# Shaping a minibinder against a LysR-family regulator

The target is a LysR-family transcriptional regulatory protein from Actinomycetes, possibly just one domain of it.

Target sequence: MERHEVEALLTLAEELHFGRTARRLHVTPGRVSQTIRHLERRVGVPLFERTSRHVALTPVGKQLVDDVRPAYVQLQAGLARAIEAGRGHDGELTVGFVGAAAAGMVVDAEKQFRDLYPGCTVRLKEMHLGDAPQRLRDSEIDVMLGCFPIADSDLVTGPVLLTEQWLLAAPVGHRLARRSGVRVADLAGEVFLQAPCGLSFDGTRQGPGAETFQEILTLVSAGKGIFAVGAHTARFHDRPDIAYVPILDAPVLEWGPVWRASNANARVRGFVDALTGVTPR

The starting design is a helical minibinder of 94 residues, rich in arginine and tyrosine. The modelling cannot say with confidence where it sits on the target.

Starting sequence: GDRFVRRFLRLAQLFLRLLLLLKRSGHLRLARRYARYYRQYSRRFYRVRRASARNGKNRSGRSYYYRKYRFYLRQMDYFFNDAYSDYRFLRRSS

Predicted complex (target, then binder):
């Protein structure tokens, strides 16, 4: 199996969309389709089911993906380690983050990292919601802080650095705003803002979309919908027109470092080690 | 479910043996690094297992716990192989 066939198989299995797969791989959708058809001919059976509106893995396709993905991740990681072995910790490291709490941790970790590895220039880059996976793939950033779990199979996470409760962000006049806590069932019928990496709940109505965290808070203030945020938001974004109400039965929100498996080098590992030594603000 | 649990337990056993090999070989810094990953993901896996056994009947909860199982298994597998690669490299270098 050629490298480009593996990448097409694994990426299409994640995206389940030829257009998005083609964008990630920097090829045309027709090229992706041709590559998959060639692989299916070699296997002798379909790996994907497809209609004009639907792409899904077949049982054989799922088994092949489950067998191939771990091996490909390890091959890329091994090559990356070999390439970087001659460089050690010298060079550049770009660290992505979203939000004030993440920024504080990244700044503190950079100080510790710089003391240990003065030959590495660290760049800090604030990210938009939803940008981070592609920026890791394009090497625009080397590591970021993100929420777990991460579905993307080409991304790797380090230890959980921060665990927090989910809060409902609602306008202060909202019927739920004065409660000491809410349950997920209390959210049924409410208008929920849409964001690329937001938590969603069954029974809510779809509200406006947002690209940035500040846009989310602005839309909440304007009464356009409610949203679930991490508990740190109340400390760093205490706005008089927004109420933050604990969601008592939502799963715990976990944060930590994320990087691409193919970019697992000494600088990334050293920075992740530094992150484990700082205290969340 | 049961398939993820069995696979995780076997991987955890292999990983623990590898950590002991790193320690006995004098590679204490690497052993501490990988022990951190081992402990974190083992703790998280078993915590999710207990929560799933009590609360996994809820429709939204079941999907969440399944994603967590797959996530922790994938992470353990990655770091086990990462540690094994480092061990093999260091063995050849000593």
């Amino acid at each position: 199996m050629e490298r480009h066939e593996v990448e097409a198989l694994l990426t299409l299995a994640e995206e389940l969309h030829f257009g998005r797969t083609a964008r990630r791989l920097h090829v045309t959708p027709g090229r992706v389709s041709q590559t998959i058809r060639h692989l299916e001919r070699r296997v002798g059976v379909p790996l994907f089911e497809r209609t004009s509106r639907h792409v899904a893995l077949t049982p054989v396709g799922k088994q092949l993906v489950d067998d191939v993905r771990p091996a490909y991740v390890q091959l890329q990681a091994g090559l990356a380690r070999a390439i970087e072995a001659g460089r050690g910790h010298d060079g550049e490291l770009t660290v992505g983050f979203v939000g004030a709490a993440a920024a504080g941790m990244v700044v503190d970790a950079e100080k510790q990292f710089r003391d240990l590895y003065p030959g590495c220039t660290v760049r800090l880059k604030e990210m938009h919601l939803g940008d981070a996976p592609q920026r890791l793939r394009d090497s625009e950033i080397d590591v970021m802080l993100g929420c777990f779990p991460i579905a993307d199979s080409d991304l790797v996470t380090g230890p959980v650095l921060l665990t927090e409760q989910w809060l409902l962000a609602a306008p202060v006049g909202h019927r739920l705003a004065r409660r000491s806590g809410v349950r997920v069932a209390d959210l049924a019928g409410e208008v929920f803002l849409q964001a690329p990496c937001g938590l969603s709940f069954d029974g809510t109505r779809q509200g406006p979309g947002a690209e940035t965290f500040q846009e989310i808070l602005t839309l909440v203030s304007a009464g356009k919908g409610i949203f679930a945020v991490g508990a740190h938001t109340a400390r760093f974004h205490d706005r008089p027109d927004i109420a933050y109400v604990p969601i008592l039965d939502a799963p715990v929100l976990e944060w930590g470092p994320v990087w691409r498996a193919s970019n697992a080098n000494a600088r990334v590992r050293g920075f992740v080690d530094a992150l484990t030594g700082v205290t969340p603000r | 479910g049961d398939r993820f649990v069995r696979r995780f337990l076997r991987l955890a056993q292999l990983f623990l043996r590898l950590l002991l090999l790193l320690k006995r070989s004098g590679h204490l810094r690497l052993a501490r690094r990988y022990a951190r990953y081992y402990r974190q993901y083992s703790r998280r896996f078993y915590r999710v297992r207990r929560a799933s056994a009590r609360n996994g009947k809820n429709r939204s909860g079941r999907s969440y716990y399944y994603r967590k199982y797959r996530f922790y298994l994938r992470q353990m597998d990655y770091f086990f192989n990462d540690a094994y690669s480092d061990y093999r490299f260091l063995r050849r270098s000593s």

All structures and binding effects described here are predicted, not measured.

## Variant 1: leucine in place of Gln40

Gln40, in the binder's second helix, has no dependable contacts yet. Leucine here is expected to lower affinity for the target. The binder's position remains uncertain, so contacts cannot explain why.

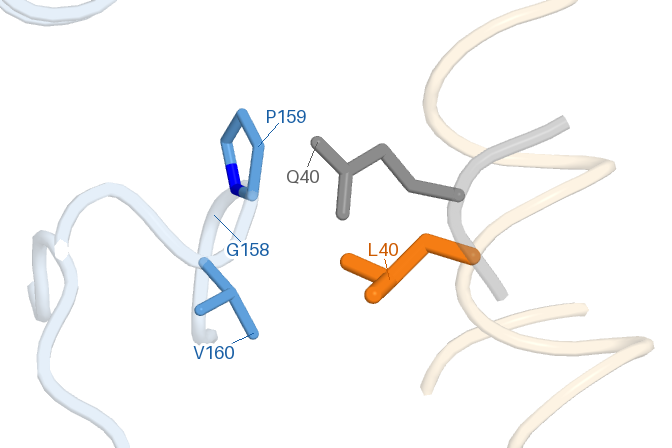
Leucine (orange) in place of Gln40 (gray), with target residues Gly158, Pro159 and Val160 in blue. Each close-up shows one of several predicted models, with close polar atoms joined by dashes; the text goes by what most predictions agree on, which may be fewer bonds.

## Variant 2: leucine in place of Gly61

Gly61, in the binder's third helix, likewise has no known partner. Leucine is likely beneficial for binding, and this becomes the best design so far. The new side chain rests against the target's Pro251, plausibly supplying a hydrophobic foothold that glycine cannot.

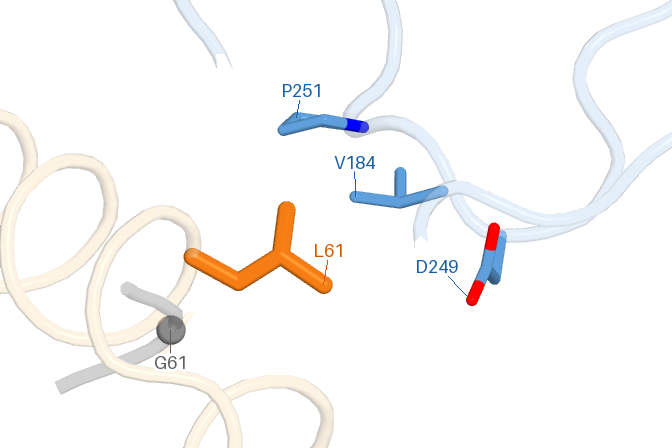
Leucine in place of Gly61, with target residues Val184, Asp249 and Pro251.

## Variant 3: histidine in place of Phe71

The binder's Phe71, also in the third helix, lies against the target's Phe148, Pro149, Ile150 and Thr157. Next to the best design so far, the histidine variant is predicted to bind better, and it is carried forward.

Histidine keeps all those neighbors and adds hydrogen bonds to Thr157 and the backbone of Ile150. A ring with polar nitrogens seems to suit this partly oily, partly polar site. Elsewhere, the binder's Arg59 gains a salt bridge to the target's Asp202.

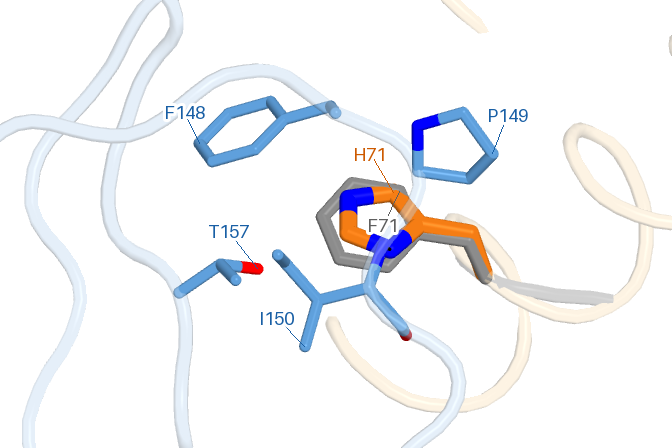
Histidine in place of Phe71, the old binder overlaid on the new pose, with target residues Phe148, Pro149, Ile150 and Thr157.

## Variant 4: tyrosine in place of Gln75

One helical turn along, the binder's Gln75 touches the target's Thr157 and hydrogen bonds to both its side chain and its backbone. Tyrosine is expected to lower affinity, so glutamine stays. The ring still touches Thr157 but makes no hydrogen bond, suggesting that packing alone is a poor substitute.

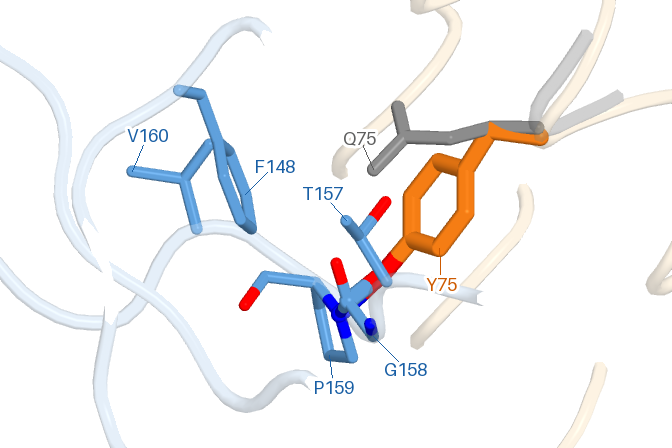
Tyrosine in place of Gln75, with target residues Phe148 and Thr157 through Val160.

## Variant 5: proline in place of Ser60, arginine in place of Asn81

At the start of the third helix, Ser60 touches the target's Phe201 and hydrogen bonds to the backbone of Asp202. Asn81, far down that helix, has no steady partner. The pair of replacements is likely beneficial for binding, and both join the best design so far.

Pro60 meets the target's Val184 and bonds to Asp202 backbone to backbone, while the binder's Arg81 reaches the target's Pro70 and Gln74. Binder residues Arg62 and Ser63 also gain backbone hydrogen bonds to Asp202, Arg59 loses its salt bridge, and Leu61 shifts from Pro251 to Phe201. Proline often suits a helix's first turn and arginine has a long reach, so either could be helping.

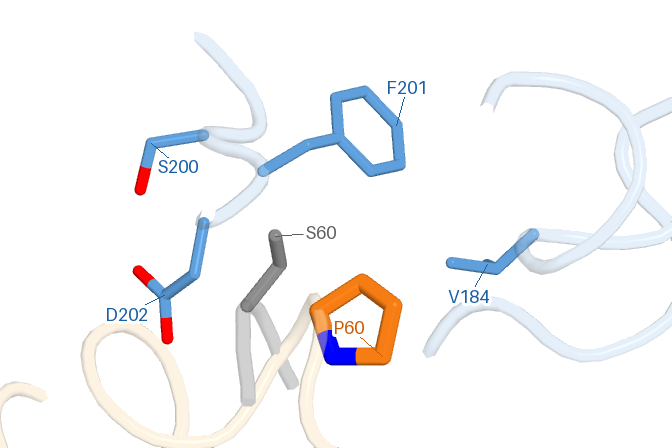
Proline in place of Ser60, with target residues Val184, Ser200, Phe201 and Asp202.

## Variant 6: tryptophan in place of Tyr65

Tyr65, in the third helix, leans on the target's Pro251. The tryptophan variant is predicted to bind worse and is set aside. The larger ring finds only the same proline, which Leu61 now touches too, while the binder's Arg62 loses its bond to Asp202. The extra bulk may disturb the fit, though the contacts offer no clear cause.

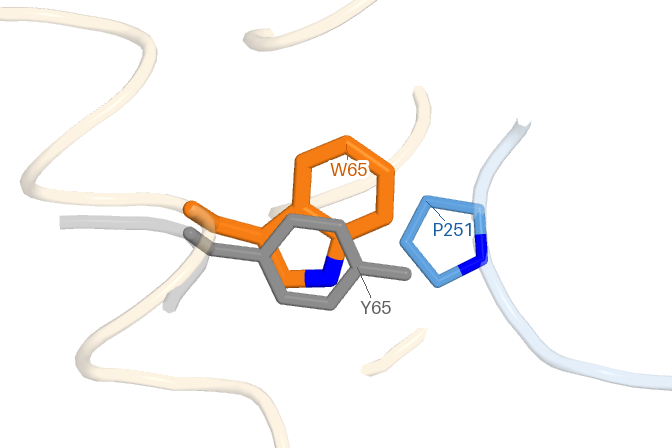
Tryptophan in place of Tyr65, with the target's Pro251.

## Variant 7: lysine in place of Arg44, methionine in place of Arg81

Arg44, in the second helix, touches the target's Val160 and forms a salt bridge with Glu254. The binder's Arg81 lies along the target's Pro70 and Gln74. These replacements are expected to lower affinity sharply, and neither is kept.

Lys44 preserves both of arginine's contacts, Met81 retains Gln74 but loses Pro70, and the Arg62 bond to Asp202 disappears. Such modest changes hardly explain so large a drop, and either replacement could be responsible.

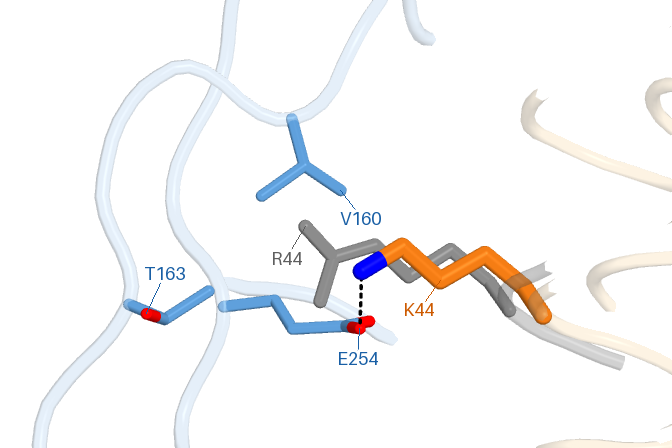
Lysine in place of Arg44, with target residues Val160, Thr163 and Glu254.

## Variant 8: isoleucine in place of Gln40, threonine in place of Tyr72

Gln40 now rests on the target's Pro159 and hydrogen bonds to the backbone of Val160. Tyr72, in the third helix, hydrogen bonds to the target's Glu254. This combination is likely detrimental to binding and is dropped.

Ile40 keeps only the Pro159 contact, and Thr72 has no steady partner. New hydrogen bonds from the binder's Tyr34 and Tyr37 to the target's Arg269 and Asp273 apparently do not compensate. Both new residues also branch close to the backbone, which helices tend to disfavor.

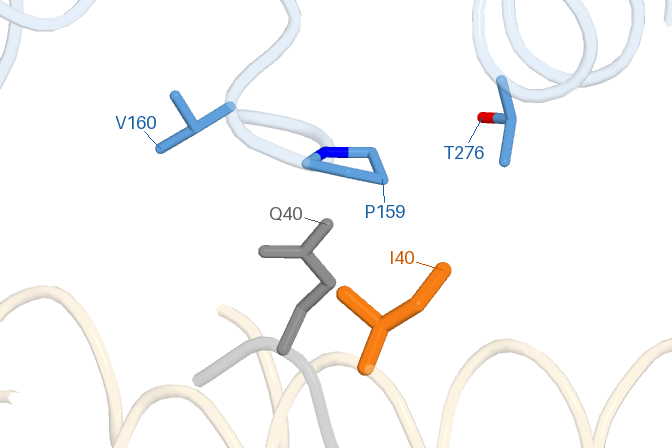
Isoleucine in place of Gln40, with target residues Pro159, Val160 and Thr276.

## Variant 9: tyrosine in place of Ala51

Ala51, in the second helix, makes no lasting contact with the target. The tyrosine variant is predicted to bind about equally well, so alanine stays. The ring reaches the target's Pro251, but Tyr65 already touches that residue, and further coverage may add little.

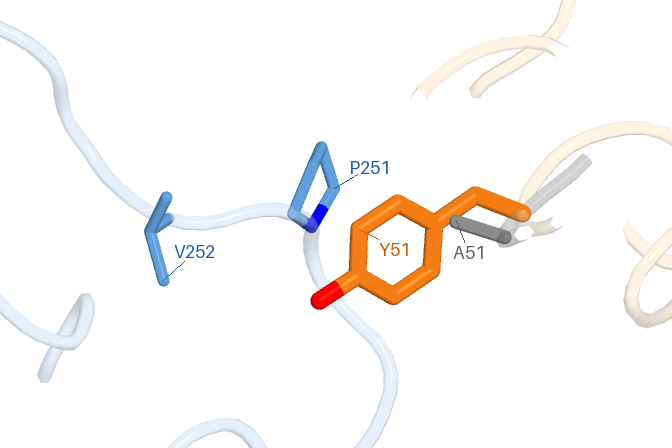
Tyrosine in place of Ala51, with target residues Pro251 and Val252.

## Variant 10: asparagine in place of Arg36, leucine in place of Gln40

Arg36, in the second helix, touches the target's Thr276, and Gln40 contacts Pro159 and the Val160 backbone. Together, the replacements are expected to lower affinity greatly, and both are discarded.

Asn36 has no steady contact, probably being too short to reach, while Leu40 holds Pro159 without the hydrogen bond. This variant alone cannot show which loss matters more.

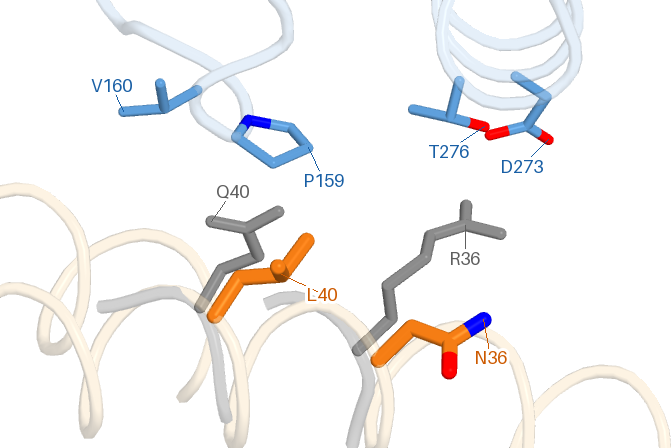
Asparagine in place of Arg36 and leucine in place of Gln40, with target residues Pro159, Val160, Asp273 and Thr276.

## Variant 11: phenylalanine in place of Tyr41, glutamate in place of Asp82

Tyr41, in the second helix, hydrogen bonds to the target's backbone at Thr157 and Gly158. Asp82, in the third, forms salt bridges with the target's own Arg81 and Arg269. The pair is likely neutral for binding and is not adopted.

Glu82 keeps the salt bridges. Phe41, lacking a hydroxyl, trades the hydrogen bonds for packing against Gly158, and neighboring Gln40 loses its bond to Val160. Those bonds look dispensable, although new contacts, including the binder's Asn58 with the target's Asp249, may offset their loss.

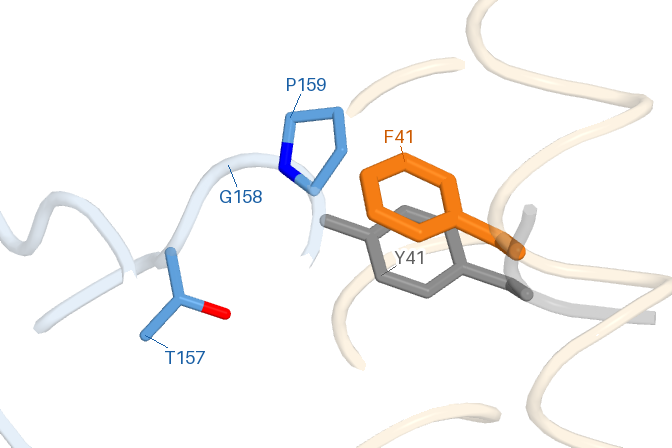
Phenylalanine in place of Tyr41, with target residues Thr157, Gly158 and Pro159.

## Variant 12: arginine in place of Tyr72, glutamine in place of Arg81

The binder's Tyr72 hydrogen bonds to the target's Glu254, and its Arg81 touches Pro70 and Gln74. This variant is predicted to bind worse and is not kept.

Arg72 forms a salt bridge with Glu254, but the binder's Arg44 already pairs with that acid, so another positive charge may bring little. Gln81, like methionine before it, loses Pro70. Either replacement could account for the decline.

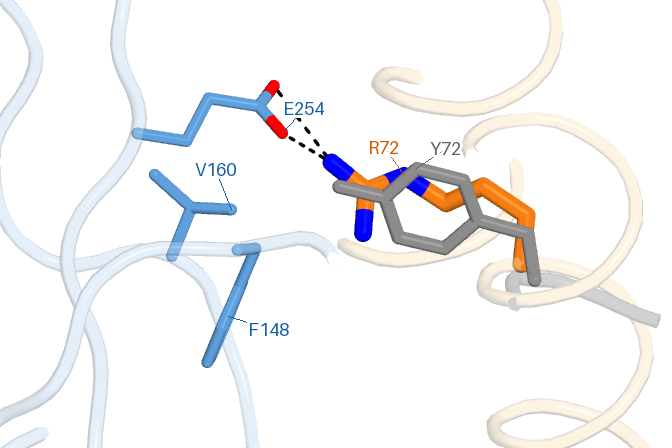
Arginine in place of Tyr72, with target residues Phe148, Val160 and Glu254.

## Variant 13: leucine in place of Gln40

This time leucine arrives alone in a design where Gln40 contacts the target's Pro159 and Val160. It is expected to leave affinity about intact, and glutamine stays.

Leu40 keeps Pro159, but the backbone hydrogen bonds from positions 40 and 41 vanish. In apparent exchange, the binder's Arg36 bonds to the Thr276 backbone, and Tyr37 moves onto the target's Val272 and Asp273. Since leucine is tolerated here, the large drop in variant 10 points to losing Arg36, at least alongside Leu40.

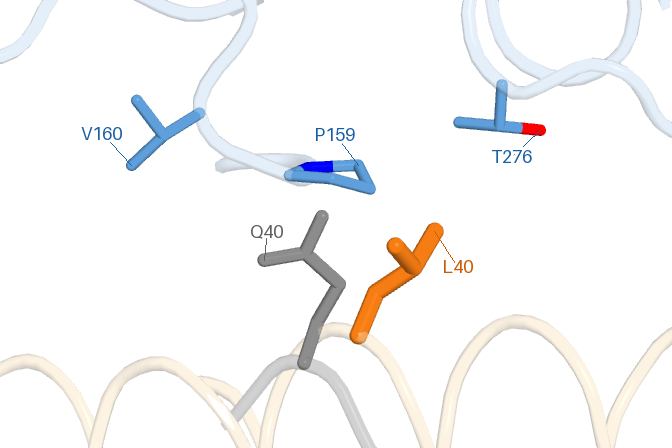
Leucine in place of Gln40, with target residues Pro159, Val160 and Thr276.

## Variant 14: leucine in place of Gln40, phenylalanine in place of Tyr41

Both of these binder residues hydrogen bond to the target's backbone, Gln40 at Val160 and Tyr41 at Thr157 and Gly158. Replacing them together is likely beneficial for binding, giving a new best design so far.

Leu40 and Phe41 both press on Pro159, and Phe41 also covers Gly158. The binder's Tyr37 settles against the target's Val272 and Thr276 and bonds to Asp273. The replacements may cooperate: in variants 11 and 13, changing one left the other's polar group without its bonds, whereas changing both creates a continuous hydrophobic patch.

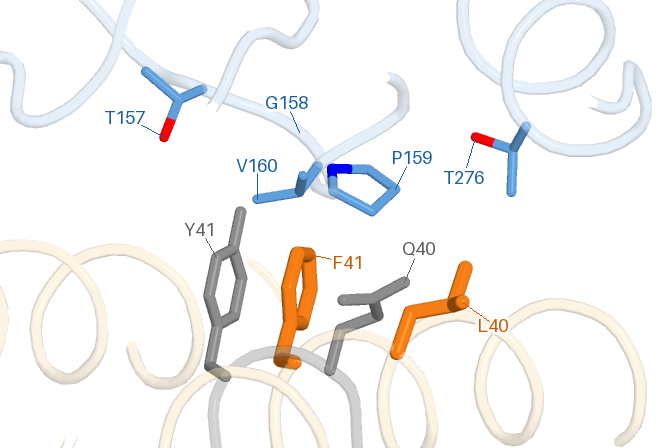
Leucine in place of Gln40 and phenylalanine in place of Tyr41, with target residues Thr157 through Val160 and Thr276.

## Variant 15: tyrosine in place of Ala51, methionine in place of Lys68

Ala51 still has no steady partner, while Lys68, in the third helix, touches the target's Pro149 and forms a salt bridge with Glu254. The variant is predicted to bind about equally well, and neither replacement is kept.

Tyr51 spreads across the target's Asp249, Ala250 and Pro251, with hydrogen bonds to that loop's backbone, and Met68 touches Phe148 and Pro149. These gains may simply cancel the loss of the salt bridge and of the bond from Asn58 to Asp249.

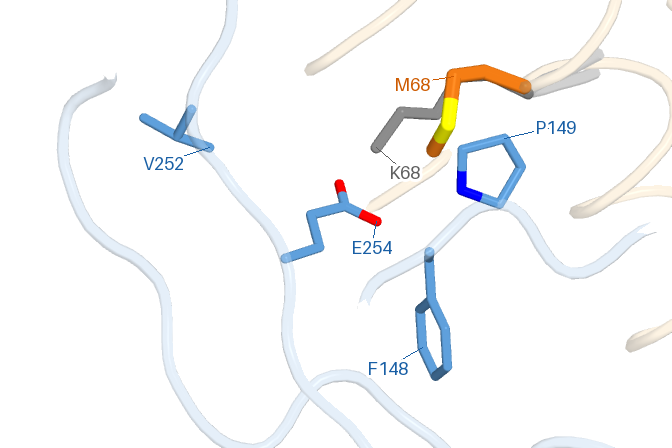
Methionine in place of Lys68, with target residues Phe148, Pro149, Val252 and Glu254.

## Variant 16: glycine in place of Pro60

The binder's Pro60 touches the target's Val184 and bonds to Asp202 through the backbone. Glycine is expected to leave affinity about intact, and proline stays. The Val184 contact goes but the backbone bond survives, suggesting that the proline ring is not essential.

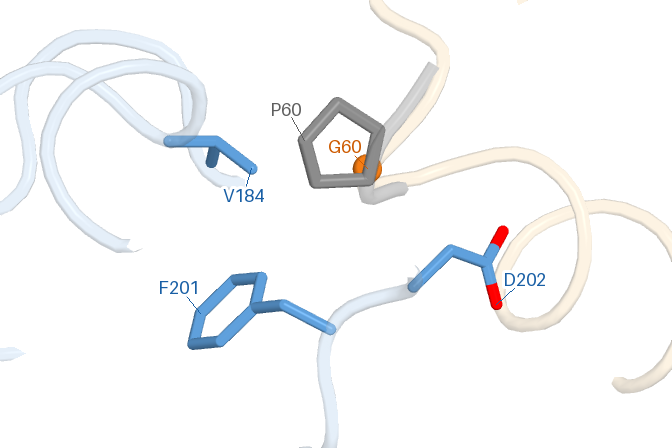
Glycine in place of Pro60, with target residues Val184, Phe201 and Asp202.

## What this target wants from a binder

The best design overall is variant 14, carrying Leu40, Phe41, Pro60, Leu61, His71 and Arg81. It is predicted to bind far better than the start, with a confidently modelled interface.

Final sequence: GDRFVRRFLRLAQLFLRLLLLLKRSGHLRLARRYARYYRLFSRRFYRVRRASARNGKNRPLRSYYYRKYRHYLRQMDYFFRDAYSDYRFLRRSS

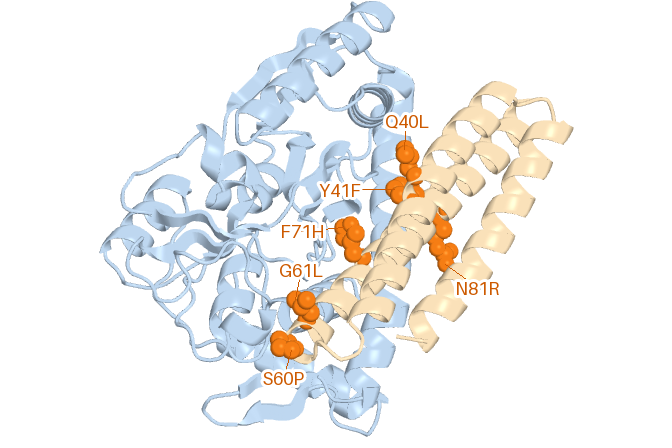
The final complex, with the target in pale blue, the binder in pale orange and side chains that differ from the start as orange spheres.

The predictions favor a binder whose second and third helices combine hydrophobic patches with well-placed polar groups. On the third helix, they favor leucine at 61, against the target's Val184, Phe201 and Pro251. Position 71 does best with a ring that can also hydrogen bond to Ile150 and Thr157, and position 75 with glutamine, bonding to Thr157. On the second helix, they favor leucine and phenylalanine together at 40 and 41, over the target's Gly158 and Pro159, with a long arginine at 36 reaching Thr276.

The favored design also keeps its Arg44 and Tyr72 on the target's Glu254, its Arg81 on Gln74, and an acid at 82 facing the target's Arg81 and Arg269, although these positions were only ever changed in pairs. Position 60 accepts proline or glycine, and tyrosine at 51 brings no predicted gain.

The predictions argue against tryptophan at 65, tyrosine at 75 and, less directly, shortening Arg36. An added contact is not enough in itself: the clearest gains come with side chains that match both the shape and the polarity of the surface they meet.